User: The target is a zinc-ribbon domain-containing protein, or possibly one domain of it: MNEIKDKILKALYLLENEKEKFSDEKFLKYCETVKTNIIKAFKERNLTKDEAKPLLNRVNKLLDLSEKKTITYEEDTKICPNCSTKNRANANFCRKCGHSLK

The starting binder is a nanobody: QVQLQESGGGLVQAGGSLRLSCAASGSDYYINRMGWYRQAPGKQRELVAHSRRSGRTNYADSVKGRFTISRDNAKNTVYLQMNSLKPEDTAVYYCNALEETLEEPYYDYWGQGTQVTVSS

The predicted pose of the binder on its target:
Amino acid sequence: MNEIKDKILKALYLLENEKEKFSDEKFLKYCETVKTNIIKAFKERNLTKDEAKPLLNRVNKLLDLSEKKTITYEEDTKICPNCSTKNRANANFCRKCGHSLK
Amino acid sequence: QVQLQESGGGLVQAGGSLRLSCAASGSDYYINRMGWYRQAPGKQRELVAHSRRSGRTNYADSVKGRFTISRDNAKNTVYLQMNSLKPEDTAVYYCNALEETLEEPYYDYWGQGTQVTVSS
């Protein structure tokens, strides 16, 4: 029995079915912690891709319903050196001018 | 691999309306955000609108009040209703989808584009 998978499943069940028991801030924090643990478990080979993918999708659904934390990844920015447009931090090309941002 | 299929572009008179559609297929992951960018000849690609799976939307200032983005999550399809069209809205409109995978936290997919031409 995979203890890491079982802990993640229990946490997701709680977050999905009993979210009223959390403040908005705690709910988001626990969702982010679960997401980090899923990705870590995959990278450390404690979960297979087939096991981790549906867990990632479940926690991302929870995070998407919470507008405050999903924005953090998309609101981190970098400035295009060609046209000064703000882009998301992981963008490979400027969304406005197409200049490389790597 | 996510594949984006756009439709609904065309020629329309100023003041007219068009509705763009974009369907995403081939994803095993949760597609967090879908949206539209546009690029006019000789100009840079710019954001038009995004819609999250939760229903939250974001618009460029130049289109607020005239364009409405919507999303059918069951079909992985995003729509752009464009009303009160102006000649400056003439551009190729590109569908965009943002996917988070186990390997890559933000991976962009782009459609091939659909032409929108607004005549005076």
């Amino acid at each position: 029995m995979n203890e890491i998978k079982d802990k993640i499943l229990k946490a997701l069940y709680l977050l999905e079915n009993e979210k009223e028991k959390f403040s908005d801030e705690k709910f988001l924090k626990y969702c982010e912690t679960v997401k980090t643990n899923i990705i870590k478990a995959f990278k450390e080979r404690n979960l297979t891709k087939d096991e981790a993918k549906p867990l990632l999708n479940r926690v991302n659904k929870l995070l998407d319903l919470s507008e405050k934390k999903t924005i953090t990844y998309e609101e981190d920015t970098k400035i295009c050196p060609n046209c000064s447009t703000k882009n998301r931090a992981n963008a490979n090309f400027c969304r406005k001018c197409g200049h490389s941002l790597k | 691999q996510v594949q984006l299929q756009e439709s609904g572009g065309g020629l329309v008179q100023a003041g007219g309306s068009l509705r763009l559609s974009c369907a995403a297929s081939g994803s095993d992951y949760y597609i967090n955000r879908m949206g539209w960018y546009r690029q006019a000849p000789g100009k840079q690609r710019e954001l038009v609108a995004h819609s999250r799976r939760s229903g939250r939307t974001n618009y460029a200032d130049s289109v607020k009040g005239r364009f409405t983005i919507s999303r059918d999550n069951a079909k992985n399809t995003v729509y752009l209703q464009m009303n009160s069209l102006k000649p400056e809205d003439t551009a190729v409109y590109y569908c965009n989808a943002l996917e988070e995978t186990l390997e890559e936290p933000y991976y962009d997919y782009w459609g091939q584009g659909t032409q929108v031409t607004v005549s005076s």

What is the site like?

Advisor: It is mostly a helical surface, mixing hydrophobic side chains with many charged ones, lysines especially, and it extends into neighbouring loops and a strand. All structures and outcomes here are computed rather than measured. Residues are numbered sequentially along each chain, without an antibody numbering scheme.

User: What does Tyr29Arg do in the binder's CDR1?

Advisor: It comes out behind the start in the prediction. Neither version has a reliable placement on the target, so contacts cannot explain the difference.

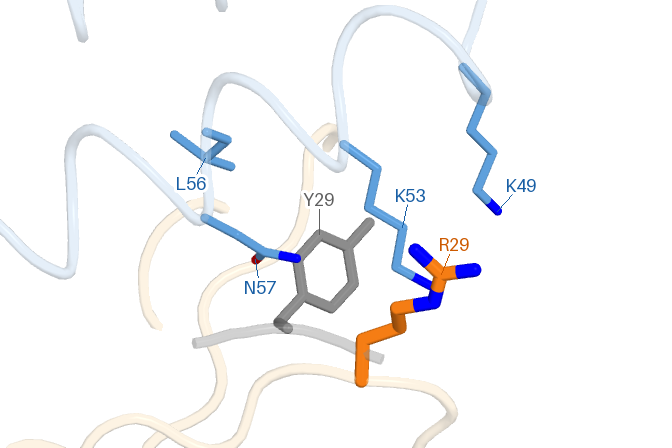
Tyr29Arg near target Lys53 and Leu56, with the old side chain gray, the new one orange and target residues blue. Only one of the repeated predictions is pictured each time, with dashes for its possible hydrogen bonds; only those that persist from model to model count as bonds in the text.

User: And Thr101Leu, in CDR3?

Advisor: This mutant also falls behind. The binding position stays uncertain with the larger, more hydrophobic side chain.

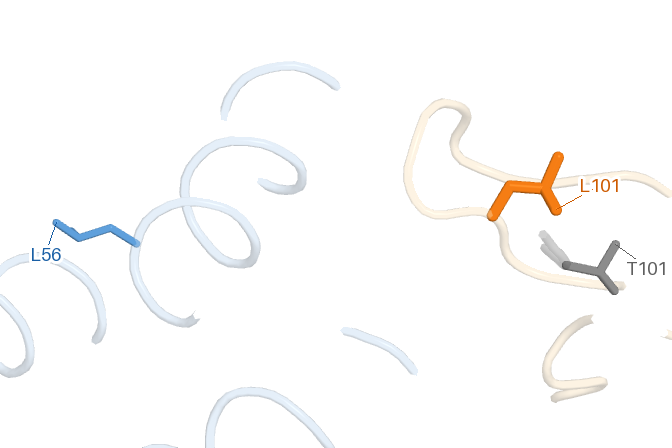
Thr101Leu beside target Leu56.

User: What about Tyr29Pro?

Advisor: The prediction puts it behind the start, which remains the working design. Proline removes the aromatic ring and constrains the backbone, but there is no dependable model to show whether either matters.

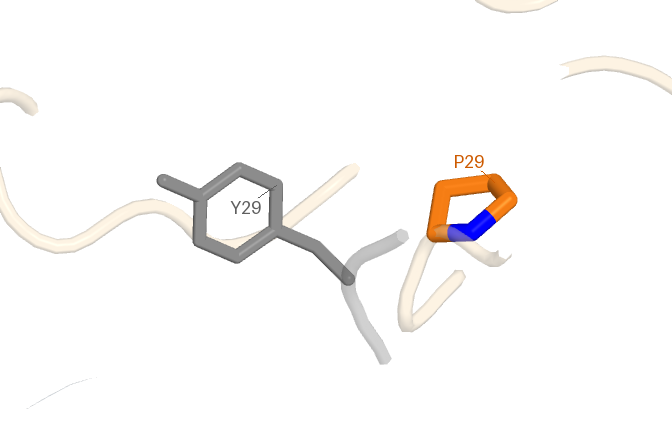
Tyr29Pro, with the old binder laid onto the new pose and no target residue close enough to draw.

User: How does Arg53Ala fare, in CDR2?

Advisor: It comes out ahead and becomes the working design. The binder now has a defined position, with CDR1 and CDR3 against the helical surface. Ala53 itself only grazes the target's Asp64, so the gain may come from removing a long, charged side chain that hindered the approach.

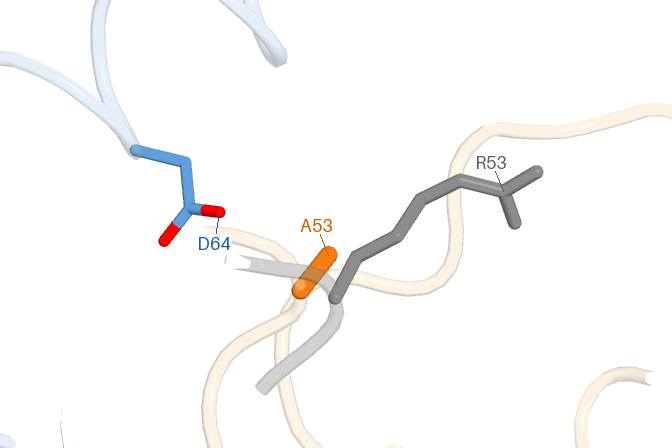
Arg53Ala beside target Asp64.

User: Next door, what about Ser54Asp?

Advisor: That puts the binder behind the working design. Ser54 rests against the target's Asp64 and Leu65, and its backbone hydrogen-bonds to Asp64. The mutant has no reliable placement, plausibly because the new carboxylate repels that of Asp64.

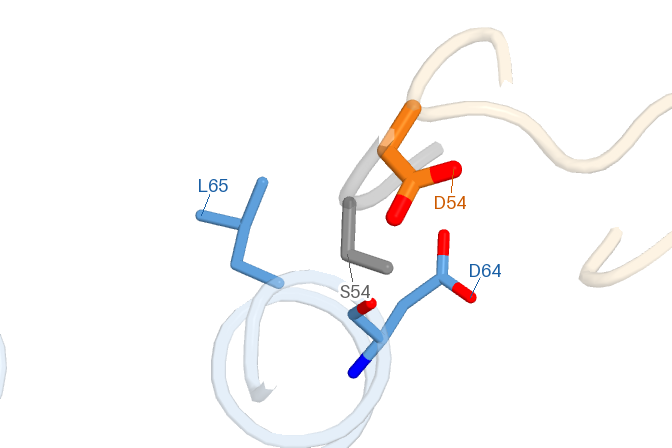
Ser54Asp with target Asp64 and Leu65.

User: Leu102Met, in CDR3?

Advisor: Methionine comes out behind. Leu102 nestles among the target's Phe42, Ala52, Leu56 and the hydrocarbon stems of Lys49 and Lys53. With methionine the model becomes uncertain, suggesting that this patch suits leucine's branched shape better than a flexible chain.

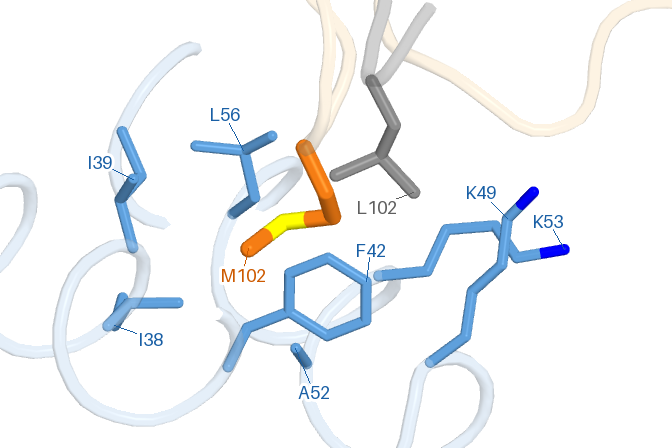
Leu102Met among target Phe42, Lys49, Ala52, Lys53 and Leu56.

User: What happens with Thr101Phe?

Advisor: It lands far behind in the prediction. Thr101 only brushes the target's Leu56, yet a ring here leaves the binder without a clear position. A larger side chain may crowd the interface or reshape the loop carrying Leu102.

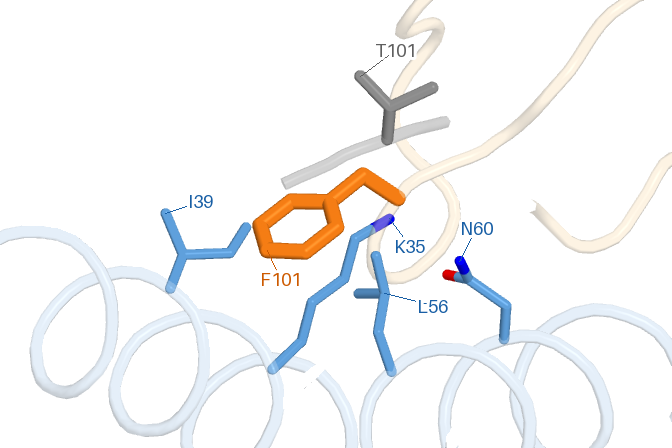
Thr101Phe laid onto the earlier design's pose, near target Lys35, Ile39, Leu56 and Asn60.

User: And Tyr29Pro, now with Ala53 in place?

Advisor: It trails the working design by a wide margin. In this background Tyr29 lies against the target's Lys53 and Leu56. Proline offers much less surface for that packing, which may be why no convincing complex emerges.

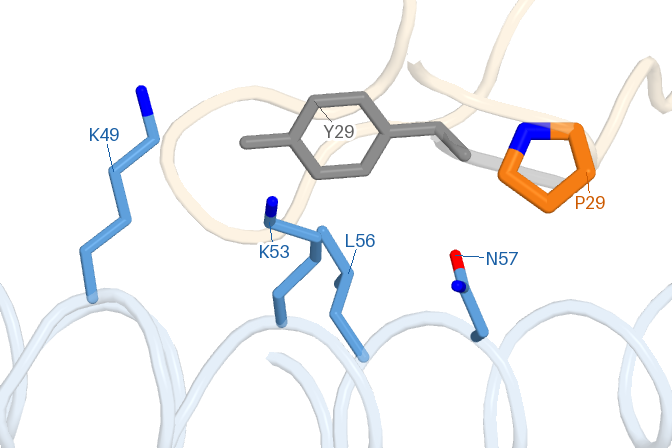
Tyr29Pro laid onto the earlier design's pose, near target Lys53 and Leu56.

User: What does Asp28Met do in CDR1?

Advisor: The mutant comes out far behind. Asp28 forms a salt bridge with the target's Lys53, while its backbone hydrogen-bonds to Asn57. Uncharged methionine cannot make that bridge, a likely reason the placement becomes doubtful.

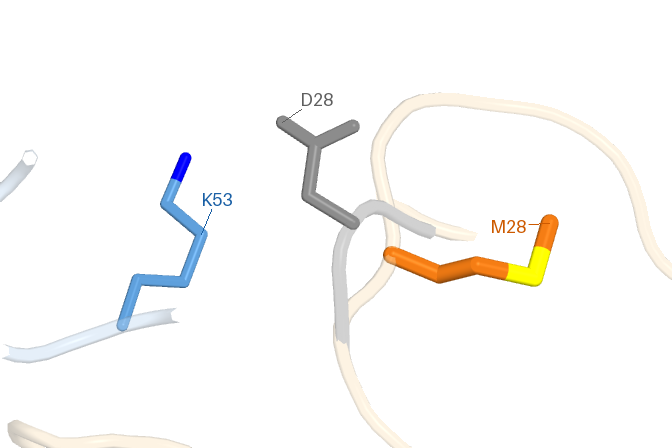
Asp28Met laid onto the earlier design's pose, beside target Lys53.

User: How about Tyr29Arg on the working design?

Advisor: The prediction leaves it far behind, with no settled position. Arginine replaces the ring that covers the target's Lys53 and Leu56 and brings positive charge to a lysine-rich area. Since proline also loses, the missing ring is the simplest shared explanation.

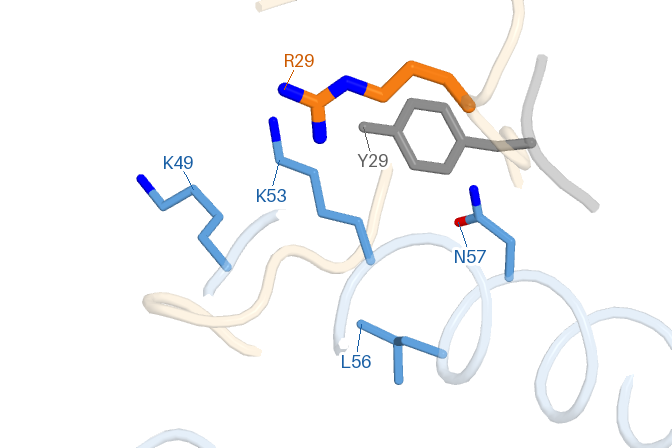
Tyr29Arg near target Lys49, Lys53, Leu56 and Asn57.

User: And Thr101Tyr?

Advisor: It falls a long way behind. Threonine's light touch on the target's Leu56 gives way to an unreliable model. Leucine, phenylalanine and tyrosine all lose here, hinting that the position needs to stay small or keep threonine's particular shape.

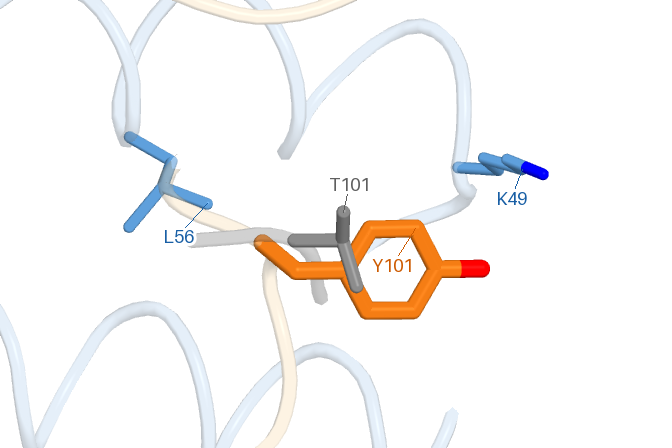
Thr101Tyr laid onto the earlier design's pose, near target Lys49 and Leu56.

User: What about Tyr30Asn, in CDR1?

Advisor: Asparagine comes out behind. Tyr30 stretches along the target's Asn57, Asn60, Lys61 and Asp64, hydrogen-bonding to Asn57 through its backbone and to Asp64 through its side chain. Asparagine is probably too short to span that stretch, and the mutant's position is uncertain.

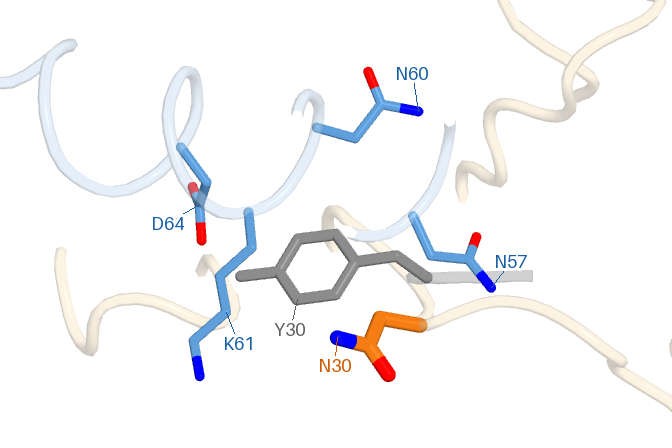
Tyr30Asn laid onto the earlier design's pose, with target Asn57, Asn60, Lys61 and Asp64.

User: And Tyr30Thr?

Advisor: This one is behind too, again without a trustworthy placement. Threonine keeps a hydroxyl but holds it close to the backbone. Both mutants suggest that polarity cannot replace tyrosine's broad ring and its reach to the target's Asp64.

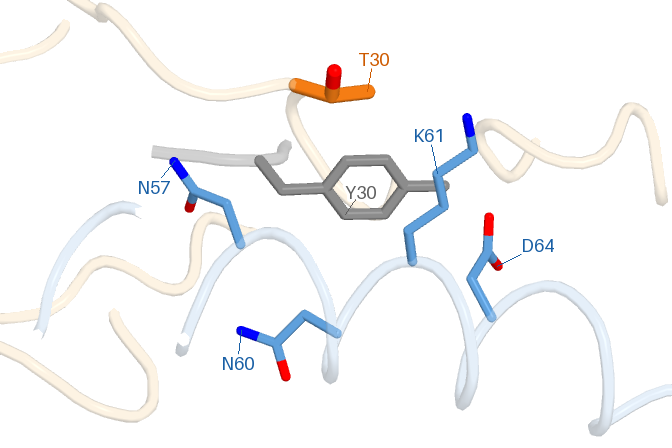
Tyr30Thr laid onto the earlier design's pose, with target Asn57, Asn60, Lys61 and Asp64.

User: What does Asp108Glu do in CDR3?

Advisor: It comes out about level, so the working design keeps aspartate. Asp108 only skims the target's Lys86. The binder shifts with glutamate, which makes no consistent contact, so there seems to be little at stake at this stage.

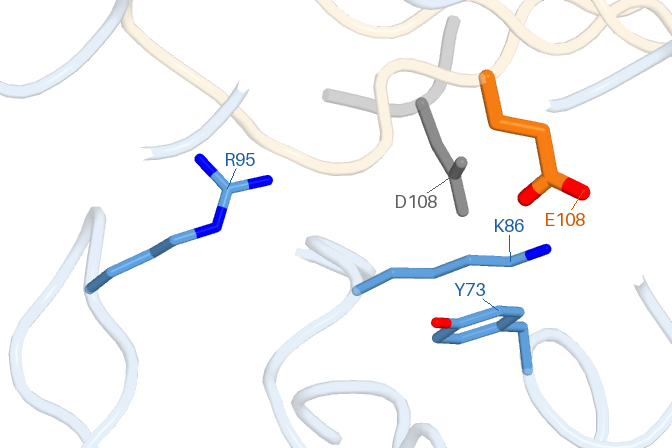
Asp108Glu near target Tyr73, Lys86 and Arg95.

User: And its neighbour, Tyr107Glu?

Advisor: This mutant moves ahead in the prediction, and Glu107 joins Ala53 in the working design. Neither tyrosine nor glutamate touches the target consistently. Elsewhere, the binder's Ser54 gains a side-chain hydrogen bond to Asp64, and its Tyr106 settles against Thr77. Extra negative charge may suit the basic surface nearby, though no direct contact explains the gain.

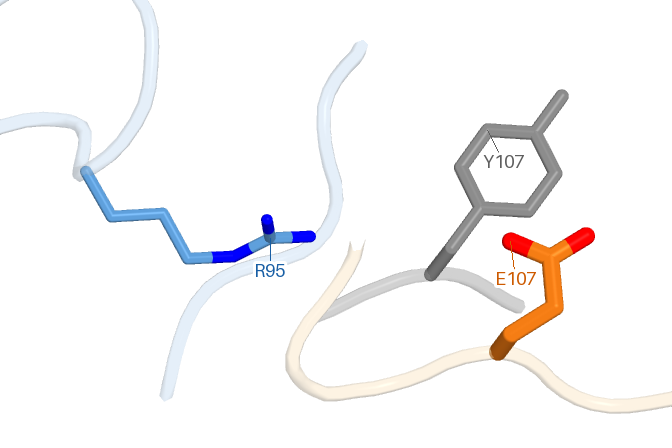
Tyr107Glu near target Arg95.

User: What about Arg52Asn, in CDR2?

Advisor: The result is roughly a tie, and arginine stays. Arg52's salt bridge with the target's Glu74 is replaced by Asn52 touching and hydrogen-bonding to Asp64. As the binder shifts, the backbone of its Ala53 also bonds to Asp64. In CDR3, however, Glu104 and Pro105 leave the target's Arg95, and Tyr106 leaves Thr77. The gains and losses appear to cancel.

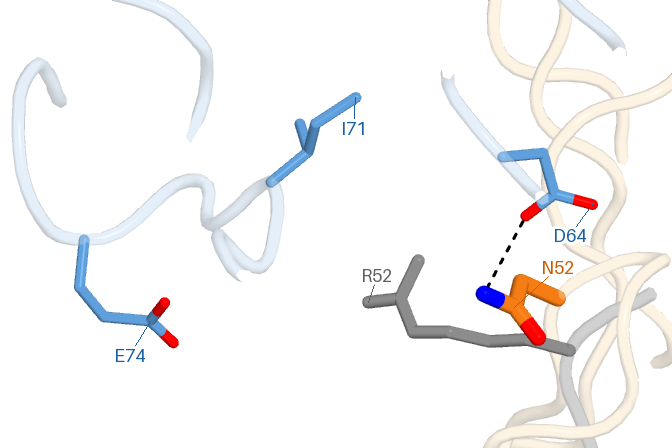
Arg52Asn with target Asp64, Ile71 and Glu74.

User: How does Asn32Phe fare, in CDR1?

Advisor: It comes out far ahead and is carried into the working design. Asn32 has no lasting contact, whereas Phe32 packs against the target's Asp64, Lys69 and Ile71. The binder shifts, bringing its Arg52 against Asp64, with hydrogen bonds to the target backbone at Asp64 and Ser66. CDR3 gives up its contacts from Glu104 and Pro105 to Arg95 and from Tyr106 to Thr77. The ring probably fills space that asparagine leaves open, and the rearrangement may add to the benefit.

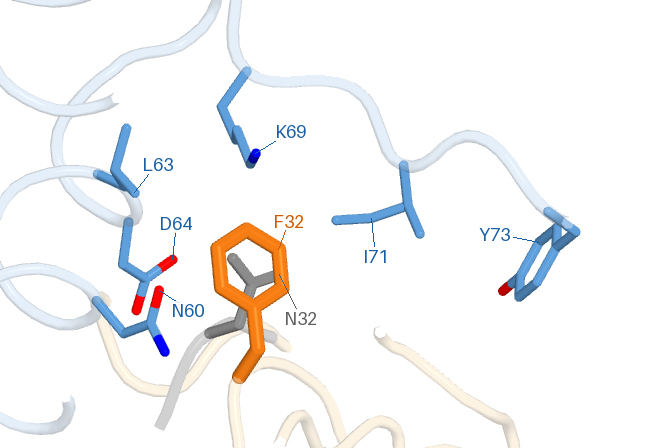
Asn32Phe among target residues including Asp64, Lys69 and Ile71.

User: And Tyr106Ser, in CDR3?

Advisor: Serine drops the binder far behind in the prediction, so tyrosine stays. Tyr106 now hydrogen-bonds to the target's Asn60 and packs against Ile71, while Ser106 holds no stable contact. The binder's Glu100, Glu103 and Glu107 also lose their packing against Lys35, Phe42 and Arg88, respectively, suggesting that the ring braces the whole loop.

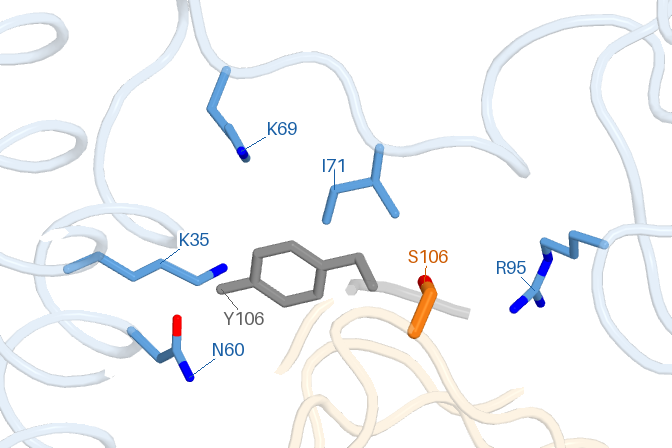
Tyr106Ser near target Lys35, Asn60, Lys69, Ile71 and Arg95.

User: Which design is best overall?

Advisor: Asn32Phe/Arg53Ala/Tyr107Glu, which comes out far ahead of the start and has a confidently predicted interface. Its sequence is: QVQLQESGGGLVQAGGSLRLSCAASGSDYYIFRMGWYRQAPGKQRELVAHSRASGRTNYADSVKGRFTISRDNAKNTVYLQMNSLKPEDTAVYYCNALEETLEEPYEDYWGQGTQVTVSS

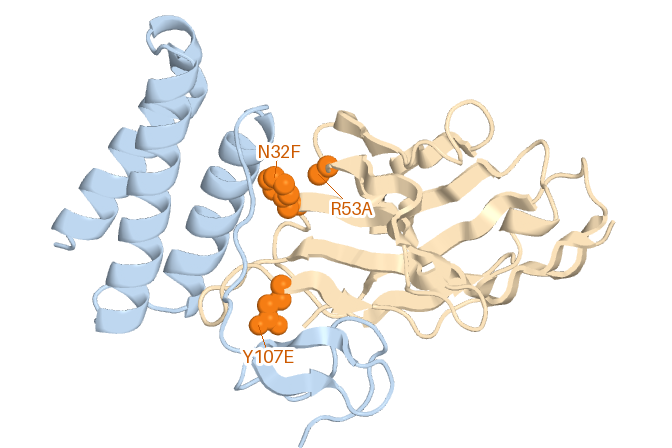
The whole final complex, with the target pale blue, the binder pale orange and the side chains that differ from the start as orange spheres.

User: What does this target want from a binder?

Advisor: The predictions favor well-fitted hydrophobic and aromatic side chains bordered by acidic ones. On the helical surface, that means the binder's Leu102 against Phe42, Ala52 and Leu56, its Tyr29 over Lys53 and Leu56, and its Tyr30 reaching from Asn57 to Asp64. Around the target's Ile71, they favor rings at binder positions 32 and 106.

The binder's acidic residues meet the target's positive charges in the final model: Asp28 pairs with Lys53, Glu100 with Lys35, Glu103 with Lys49, and Glu104 and Glu107 with Arg88. Of these, only positions 28 and 107 are tested by a change. The target's Asp64 calls for hydrogen-bond donors, supplied by Tyr30, Arg52, Ser54 and the backbone of Ala53.

The predictions argue against arginine at binder position 53, aspartate at 54, bulk at 101, methionine at 28 or 102, and giving up the tyrosine rings at 29, 30 and 106.